# Designing a minibinder against nucleoid-associated protein HKN46_06690

This site on the bacterial nucleoid-associated protein HKN46_06690 asks a binder to cover greasy side chains while accommodating the polar ones among them. Its helices mix methionine, leucine and alanine with glutamine and glutamate, and its loop-like ends include a tail rich in glycine and leucine. All structures and binding outcomes here are model predictions, with no assay behind them.

Target sequence: MGMRPQDMQRLMQQAQQMQAQLQSAQAELATQEFTGSAGGGVVTATVLGSGKVVSVSIDPSVIDPEDPEMLGDLVTAAVNAAIDNASSAAESQMGGLTDGLDLGGLLG

Starting binder: SDDDEEIEFTEEDYRIIREQQEANAKIIEDYRRKHGGSVLAFYVIIELRMLAIKNTLSTILILAKKN

In silico complex, binder last:
């Protein structure tokens, strides 16, 4: 069984499409926003799938000069929750991506 | 090869291509099992998949050229 120029062209086109799909998934996640909260919503963080922290929103009720460690803990928890949500989205997207060339025509 | 337009793969050639894809898939799956569940791991796995595609194409081209 032989491989024709059309078969090679098909595999090259398939590879280009798969790589574009992978690059698109990577780029889409990197610019997607994810939120996380701590303390029942008193601290909310927004991050991008790239890992960049976009914003942190803090309810003034948790700003206490006598206990700065608690605010730091809440911010950390909110940011980590947002990152966890980004991680869940990444895992979900991974399940929708193909991971190998279709060699069916070559096996034929 | 008996024809400028057609390249014949032997059973051994198909075995080599298939084993390459299986080996690549195993490497990626092992990485995902050990490191998955993070955004960083997602980006690494994407790069590994892109590399695996290129590696398999290179193997096919090498085998096609020898025939």
């Amino acid at each position: 069984m032989g491989m024709r120029p059309q078969d090679m062209q098909r595999l090259m086109q398939q590879a280009q499409q798969m790589q574009a799909q992978l690059q698109s998934a990577q780029a889409e996640l990197a610019t997607q926003e994810f939120t996380g909260s701590a303390g029942g919503g008193v601290v909310t963080a927004t991050v991008l799938g790239s890992g960049k922290v976009v914003s942190v929103s803090i309810d003034p009720s948790v700003i206490d000069p006598e206990d700065p460690e608690m605010l730091g803990d809440l911010v950390t928890a909110a940011v980590n929750a947002a990152i966890d949500n980004a991680s869940s989205a990444a895992e979900s997207q991974m399940g929708g991506l193909t991971d190998g060339l279709d060699l069916g025509g070559l096996l034929g | 090869s008996d024809d400028d337009e057609e390249i014949e793969f032997t059973e051994e050639d198909y075995r080599i291509i298939r084993e390459q894809q299986e080996a690549n898939a195993k490497i990626i799956e092992d990485y995902r099992r050990k490191h998955g569940g993070s955004v960083l791991a997602f980006y690494v796995i994407i790069e590994l998949r892109m590399l695996a595609i290129k590696n398999t194409l290179s193997t096919i081209l090498i085998l096609a050229k020898k025939n």

The 67-residue binder meets the target with an N-terminal loop and two helices, with helix 2 running along the target's helical surface. Each step mutates the running best and is compared with it.

## F42D

F42D, in binder helix 2, sends computed binding sharply down. The phenylalanine lies against target Ala25, Leu29, Ala90 and Met94, whereas the aspartate variant cannot be placed reliably. A short, charged side chain is probably a poor cover for this nonpolar patch.

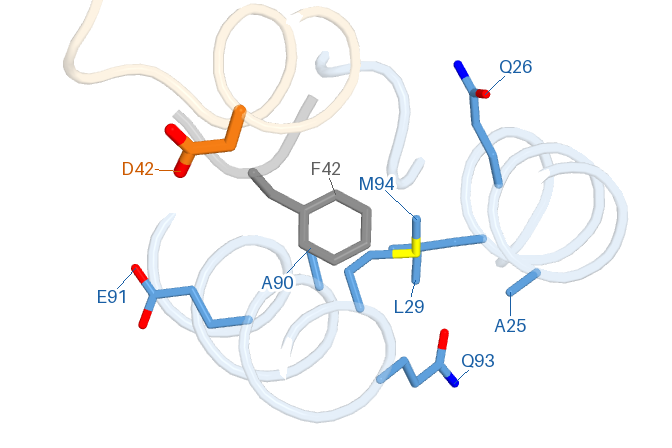
F42D near target Leu29, Ala90 and Met94, with the old side chain gray, the new one orange and target residues blue. Dashes in these pictures mark polar contacts in a single prediction; the text counts only contacts that most of the models share.

## Y14W

With Y14W, in helix 1, predicted affinity is higher. The tyrosine touches target Leu106 and Leu107 and hydrogen-bonds to the Leu106 backbone. Tryptophan gives up that bond but keeps both leucines and reaches target Met1, so its broader ring may be worth more than the hydroxyl. Y14W joins the running best.

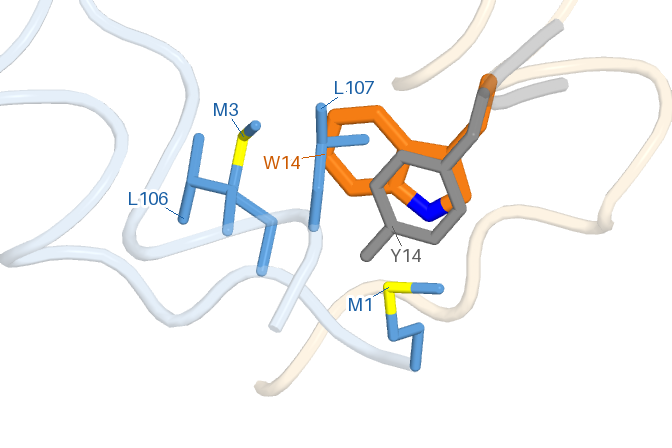
Y14W with target Met1, Met3, Leu106 and Leu107.

## Q21K

Q21K, also in helix 1, ranks far lower. Glutamine rests against target Leu101 and hydrogen-bonds to its backbone, while lysine meets target Leu107 instead. The binder repositions, and its Arg32 loses both a salt bridge to target Glu91 and contact with Met94. The cost may lie in this wider rearrangement.

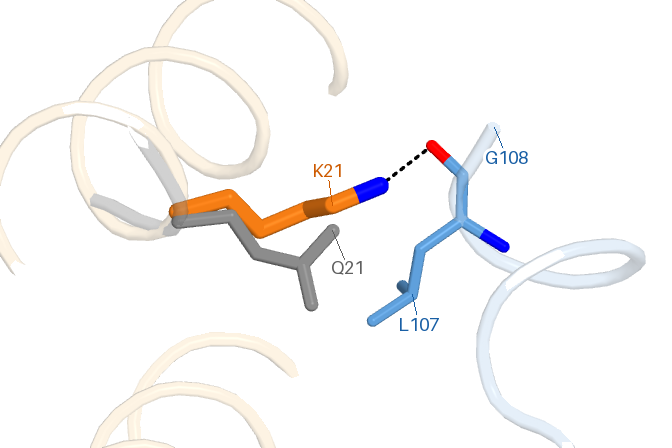
Q21K near target Leu107 and Gly108, with the old binder laid onto the new pose.

## I46T

Computed binding goes up with I46T, in helix 2. Isoleucine contacts target Leu22, Gln26 and Met94. Threonine lets go of Met94, keeps the others and adds a hydrogen bond to Gln26. Nearby, binder Phe42 gains target Gln26 and Gln93, though binder Leu57 loses some packing. With both a methyl and a hydroxyl, threonine seems suited to this border between nonpolar and polar surface, and it is carried forward.

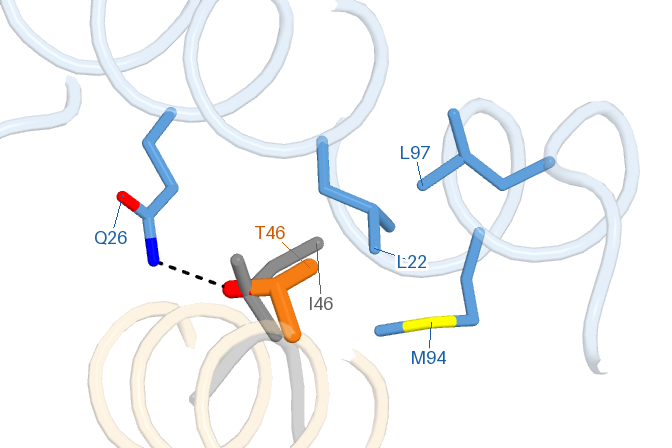
I46T with target Leu22, Gln26, Met94 and Leu97.

## I17Q

I17Q, in helix 1, lowers predicted affinity. Both side chains only graze target Leu103, so the local contacts do not explain the drop. Elsewhere, binder Glu6 and Trp14 lose touch with the target's N-terminus.

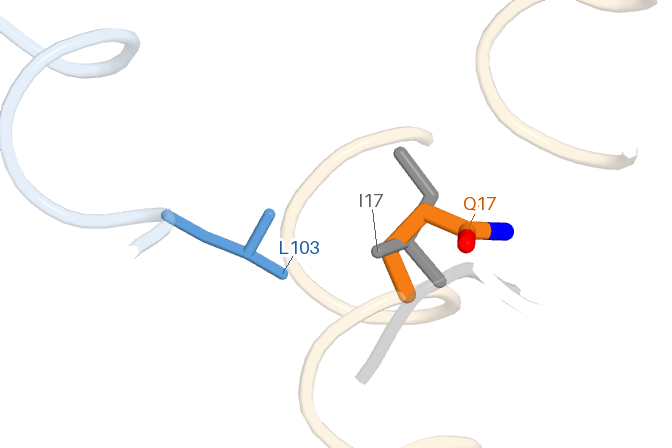
I17Q beside target Leu103.

## R32Q+L61P

The pair R32Q+L61P ranks much lower. Arg32 in helix 1 forms the salt bridge to target Glu91, and Leu61 in helix 2 covers target Met8. The variant yields no trustworthy complex. Glutamine removes a charge and proline tends to break helices, so either could be responsible.

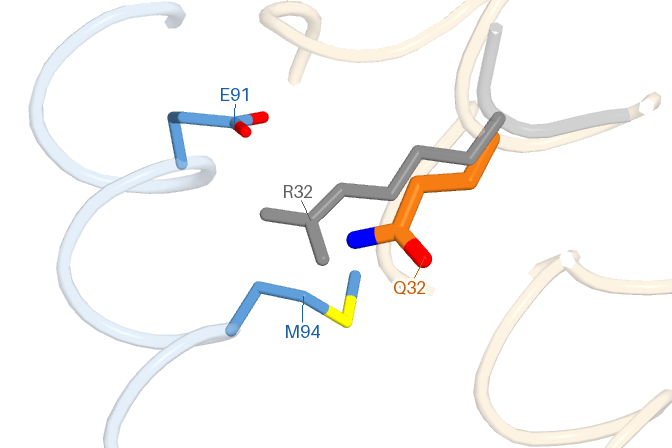
R32Q near target Glu91 and Met94, with the variant laid onto the earlier design's pose.

## V39S

Predicted affinity is far lower with V39S, near the start of helix 2. Valine sits against target Ala86, and with serine the binder's placement becomes uncertain. A small hydroxyl-bearing side chain probably cannot replace that nonpolar contact.

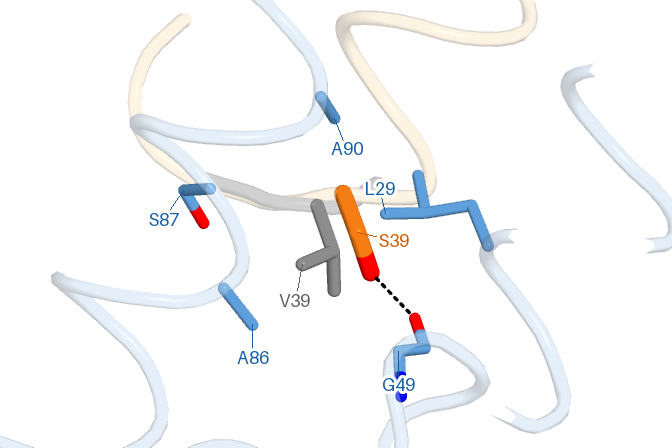
V39S with target Leu29, Ala86, Ser87 and Ala90.

## F9M+R49M

F9M+R49M raises computed binding. In the binder's loop, Phe9 leans on target Met3, whereas Met9 only brushes Met1, Gly2 and Met3. In helix 2, Arg49 contacts target Leu22 and Asp99, and Met49 retains just Leu22. Binder Trp14 also moves from the tail leucines to target Met3.

An uncharged chain may suit the space beside Leu22, but neither mutation is tested alone, so the credit stays with the pair. Both enter the running best.

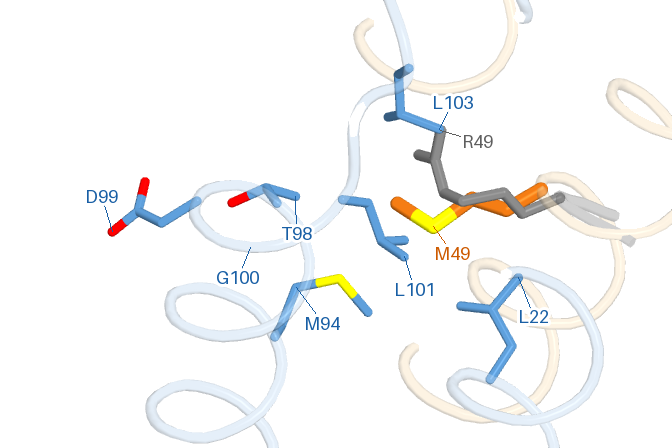
R49M with target Leu22, Met94, Asp99 and Leu101.

## V39H

V39H, in helix 2, ranks lower. Histidine keeps valine's contact with target Ala86, reaches Gly49 and makes a backbone hydrogen bond to Ser87, while binder Gln21 loses target Gly108. The added contacts bring no net benefit. Together with the serine result, this suggests a preference for a compact nonpolar residue here.

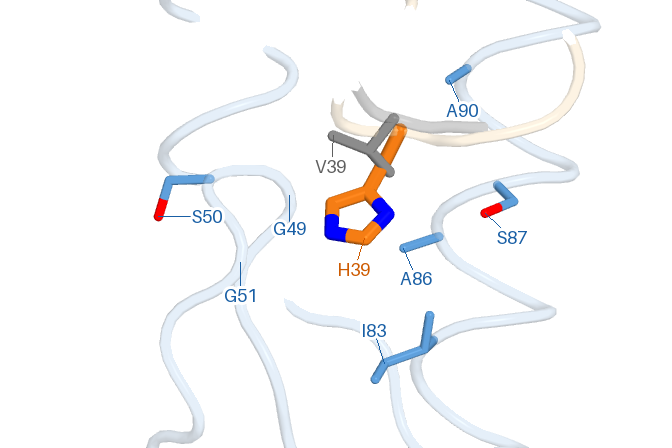
V39H with target Gly49, Ala86, Ser87 and Ala90.

## F42G+I53N

Computed binding falls steeply with F42G+I53N, both in helix 2. Phe42 by now spans target Ala25, Gln26, Leu29, Ala90, Gln93, Met94 and Leu97, while glycine hardly reaches Leu29 and Met94. Ile53 contacts target Ala15, Met18, Leu106 and Leu107. Asparagine keeps Met18 and hydrogen-bonds to Gln19 and the Ala15 backbone, but loses the leucines.

The binder also settles in a different position. The new polar bonds apparently cannot repay the lost hydrophobic surface, though each mutation's share is unknown.

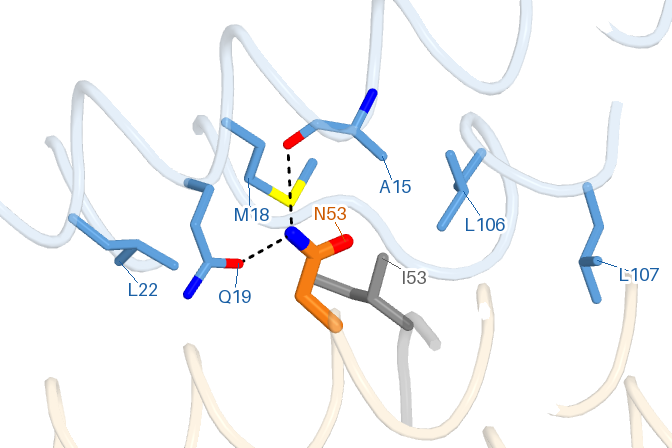
I53N with target Ala15, Met18, Gln19, Leu106 and Leu107.

## E6P

E6P, in the N-terminal loop, leaves predicted affinity about level. Glutamate touches target Arg4, and proline touches Gly2 and Met3 as well. The loop seems to tolerate the ring without profiting from it, and the running best keeps Glu6.

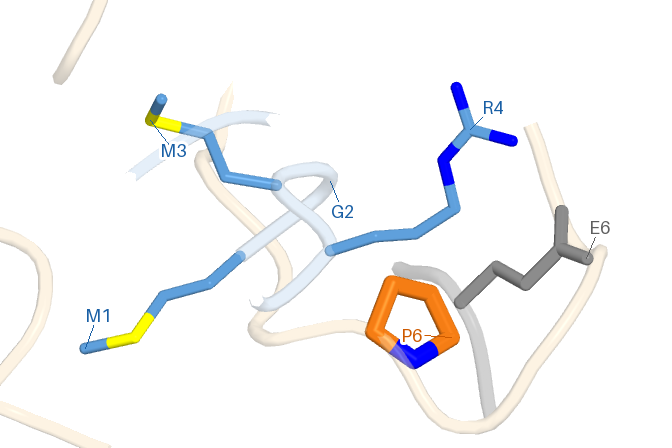
E6P with target Met1, Gly2, Met3 and Arg4.

## I7T+F42E

With I7T+F42E, the design ranks far lower. Ile7 in the loop has only a glancing contact with target Gly2, whereas Phe42 covers the broad patch around target Leu29 and Met94. No dependable binding arrangement emerges for the variant. By analogy with F42D, the acid is the likelier cause, although this step does not isolate it.

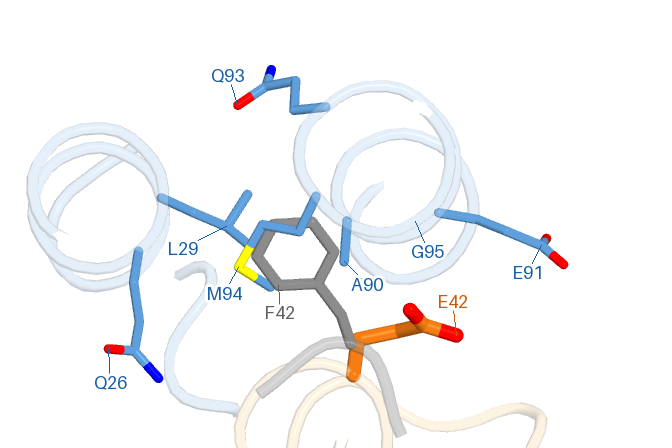
F42E with target Leu29, Ala90, Glu91 and Met94.

## E47H

Computed binding is essentially unchanged by E47H, in helix 2. Glutamate and histidine both hydrogen-bond to target Gln26, which suggests that the negative charge is dispensable. The mutation is not carried forward.

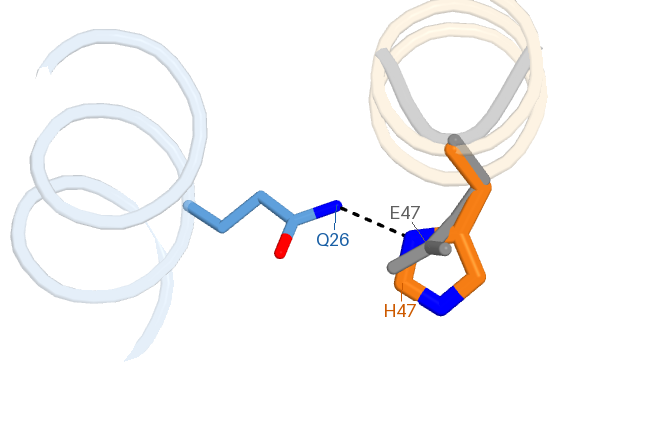
E47H beside target Gln26.

## V39I+F42I

V39I+F42I, both in helix 2, gives a much lower predicted affinity. Val39 meets target Ala86 and Phe42 covers the adjoining patch, but the double isoleucine variant cannot be positioned with confidence. Both replacements are hydrophobic, so shape probably matters too. Ile39 may crowd its spot, Ile42 may lack the ring's reach, or both.

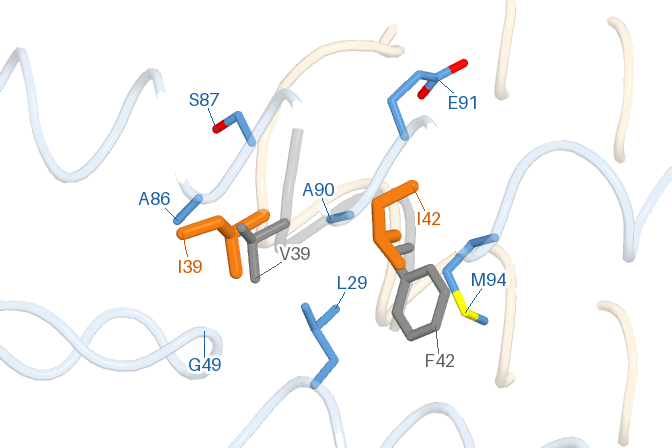
F42I and V39I with target Leu29, Ala86, Ala90 and Met94.

## Q21K+I45T

Q21K+I45T ranks higher. In helix 1, Gln21 at this point hydrogen-bonds to the backbone of target Leu106 and touches Leu107 and Gly108. Lysine bonds to the Gly104 backbone instead and lies along Leu106 and Gly108. In helix 2, Thr45 keeps isoleucine's contact with target Met94. Binder Met9 and Thr56 gain contacts with target Met3 and Leu106, respectively.

Q21K alone ranks far lower in the earlier background, so its effect may depend on I45T, on the intervening mutations or on how the tail lies. Both mutations are carried forward.

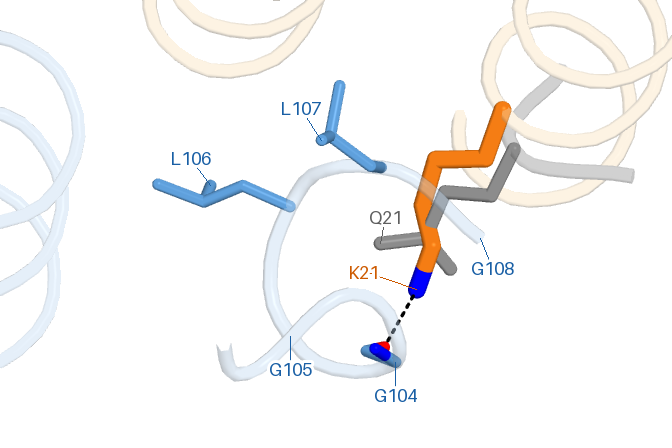
Q21K with target Gly104, Leu106, Leu107 and Gly108.

## I7V

I7V, in the N-terminal loop, ranks about the same. Both residues form a backbone-to-backbone hydrogen bond with target Met3, and valine also touches target Met8. That bond needs no particular side chain, which may explain the tolerance. Ile7 remains in the running best.

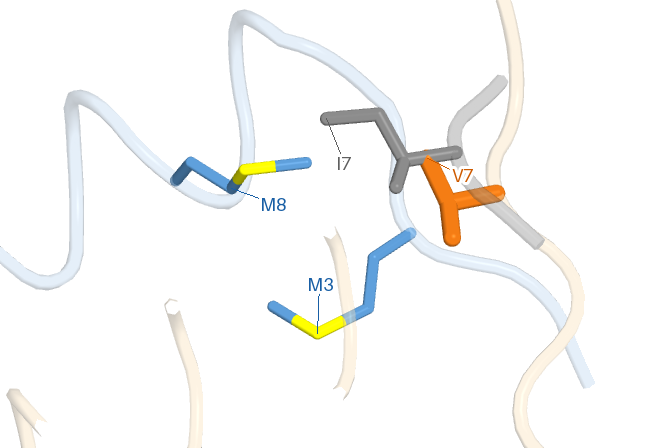
I7V with target Met3 and Met8.

## The resulting design

The best design overall carries F9M+Y14W+Q21K+I45T+I46T+R49M. It ranks far higher than the start, and its interface is predicted with confidence.

Final binder: SDDDEEIEMTEEDWRIIREQKEANAKIIEDYRRKHGGSVLAFYVTTELMMLAIKNTLSTILILAKKN

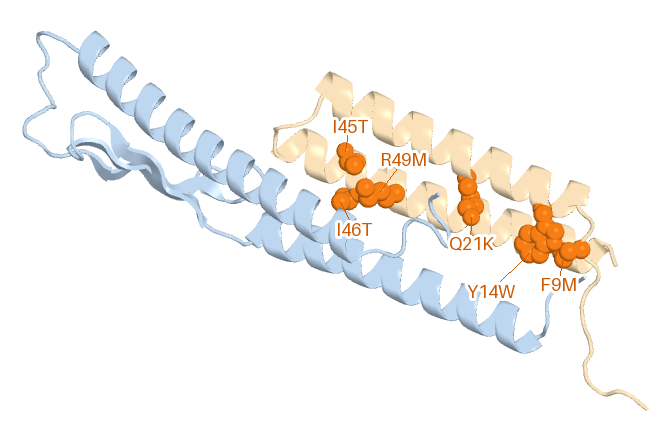
The whole final complex, with the target pale blue, the binder pale orange and side chains that differ from the start as orange spheres.

## What this target wants from a binder

The predictions favor a hydrophobic face on helix 2, anchored by Phe42 over target Leu29, Ala90 and Met94, with compact Val39 against target Ala86. Binder Tyr43, Met50, Ile53, Leu57, Ile60 and Leu61 extend this face, although none is tested alone.

Beside target Gln26, they favor a small hydrogen-bonding threonine at binder position 46, while position 47 accepts glutamate or histidine. Position 14 does better with tryptophan than tyrosine, and position 17 with isoleucine than glutamine. Met9 with Met49, and Lys21 with Thr45, are supported only as pairs. The binder's loop tolerates Pro6 or Val7.

The predictions argue against replacing Phe42, since every variant that does so ranks far lower, and against serine or histidine at position 39. They also disfavor R32Q+L61P, which combines a lost charge with a proline in helix 2. Extra contacts do not guarantee higher computed binding, and mutations facing the target's tail need rechecking in each new background.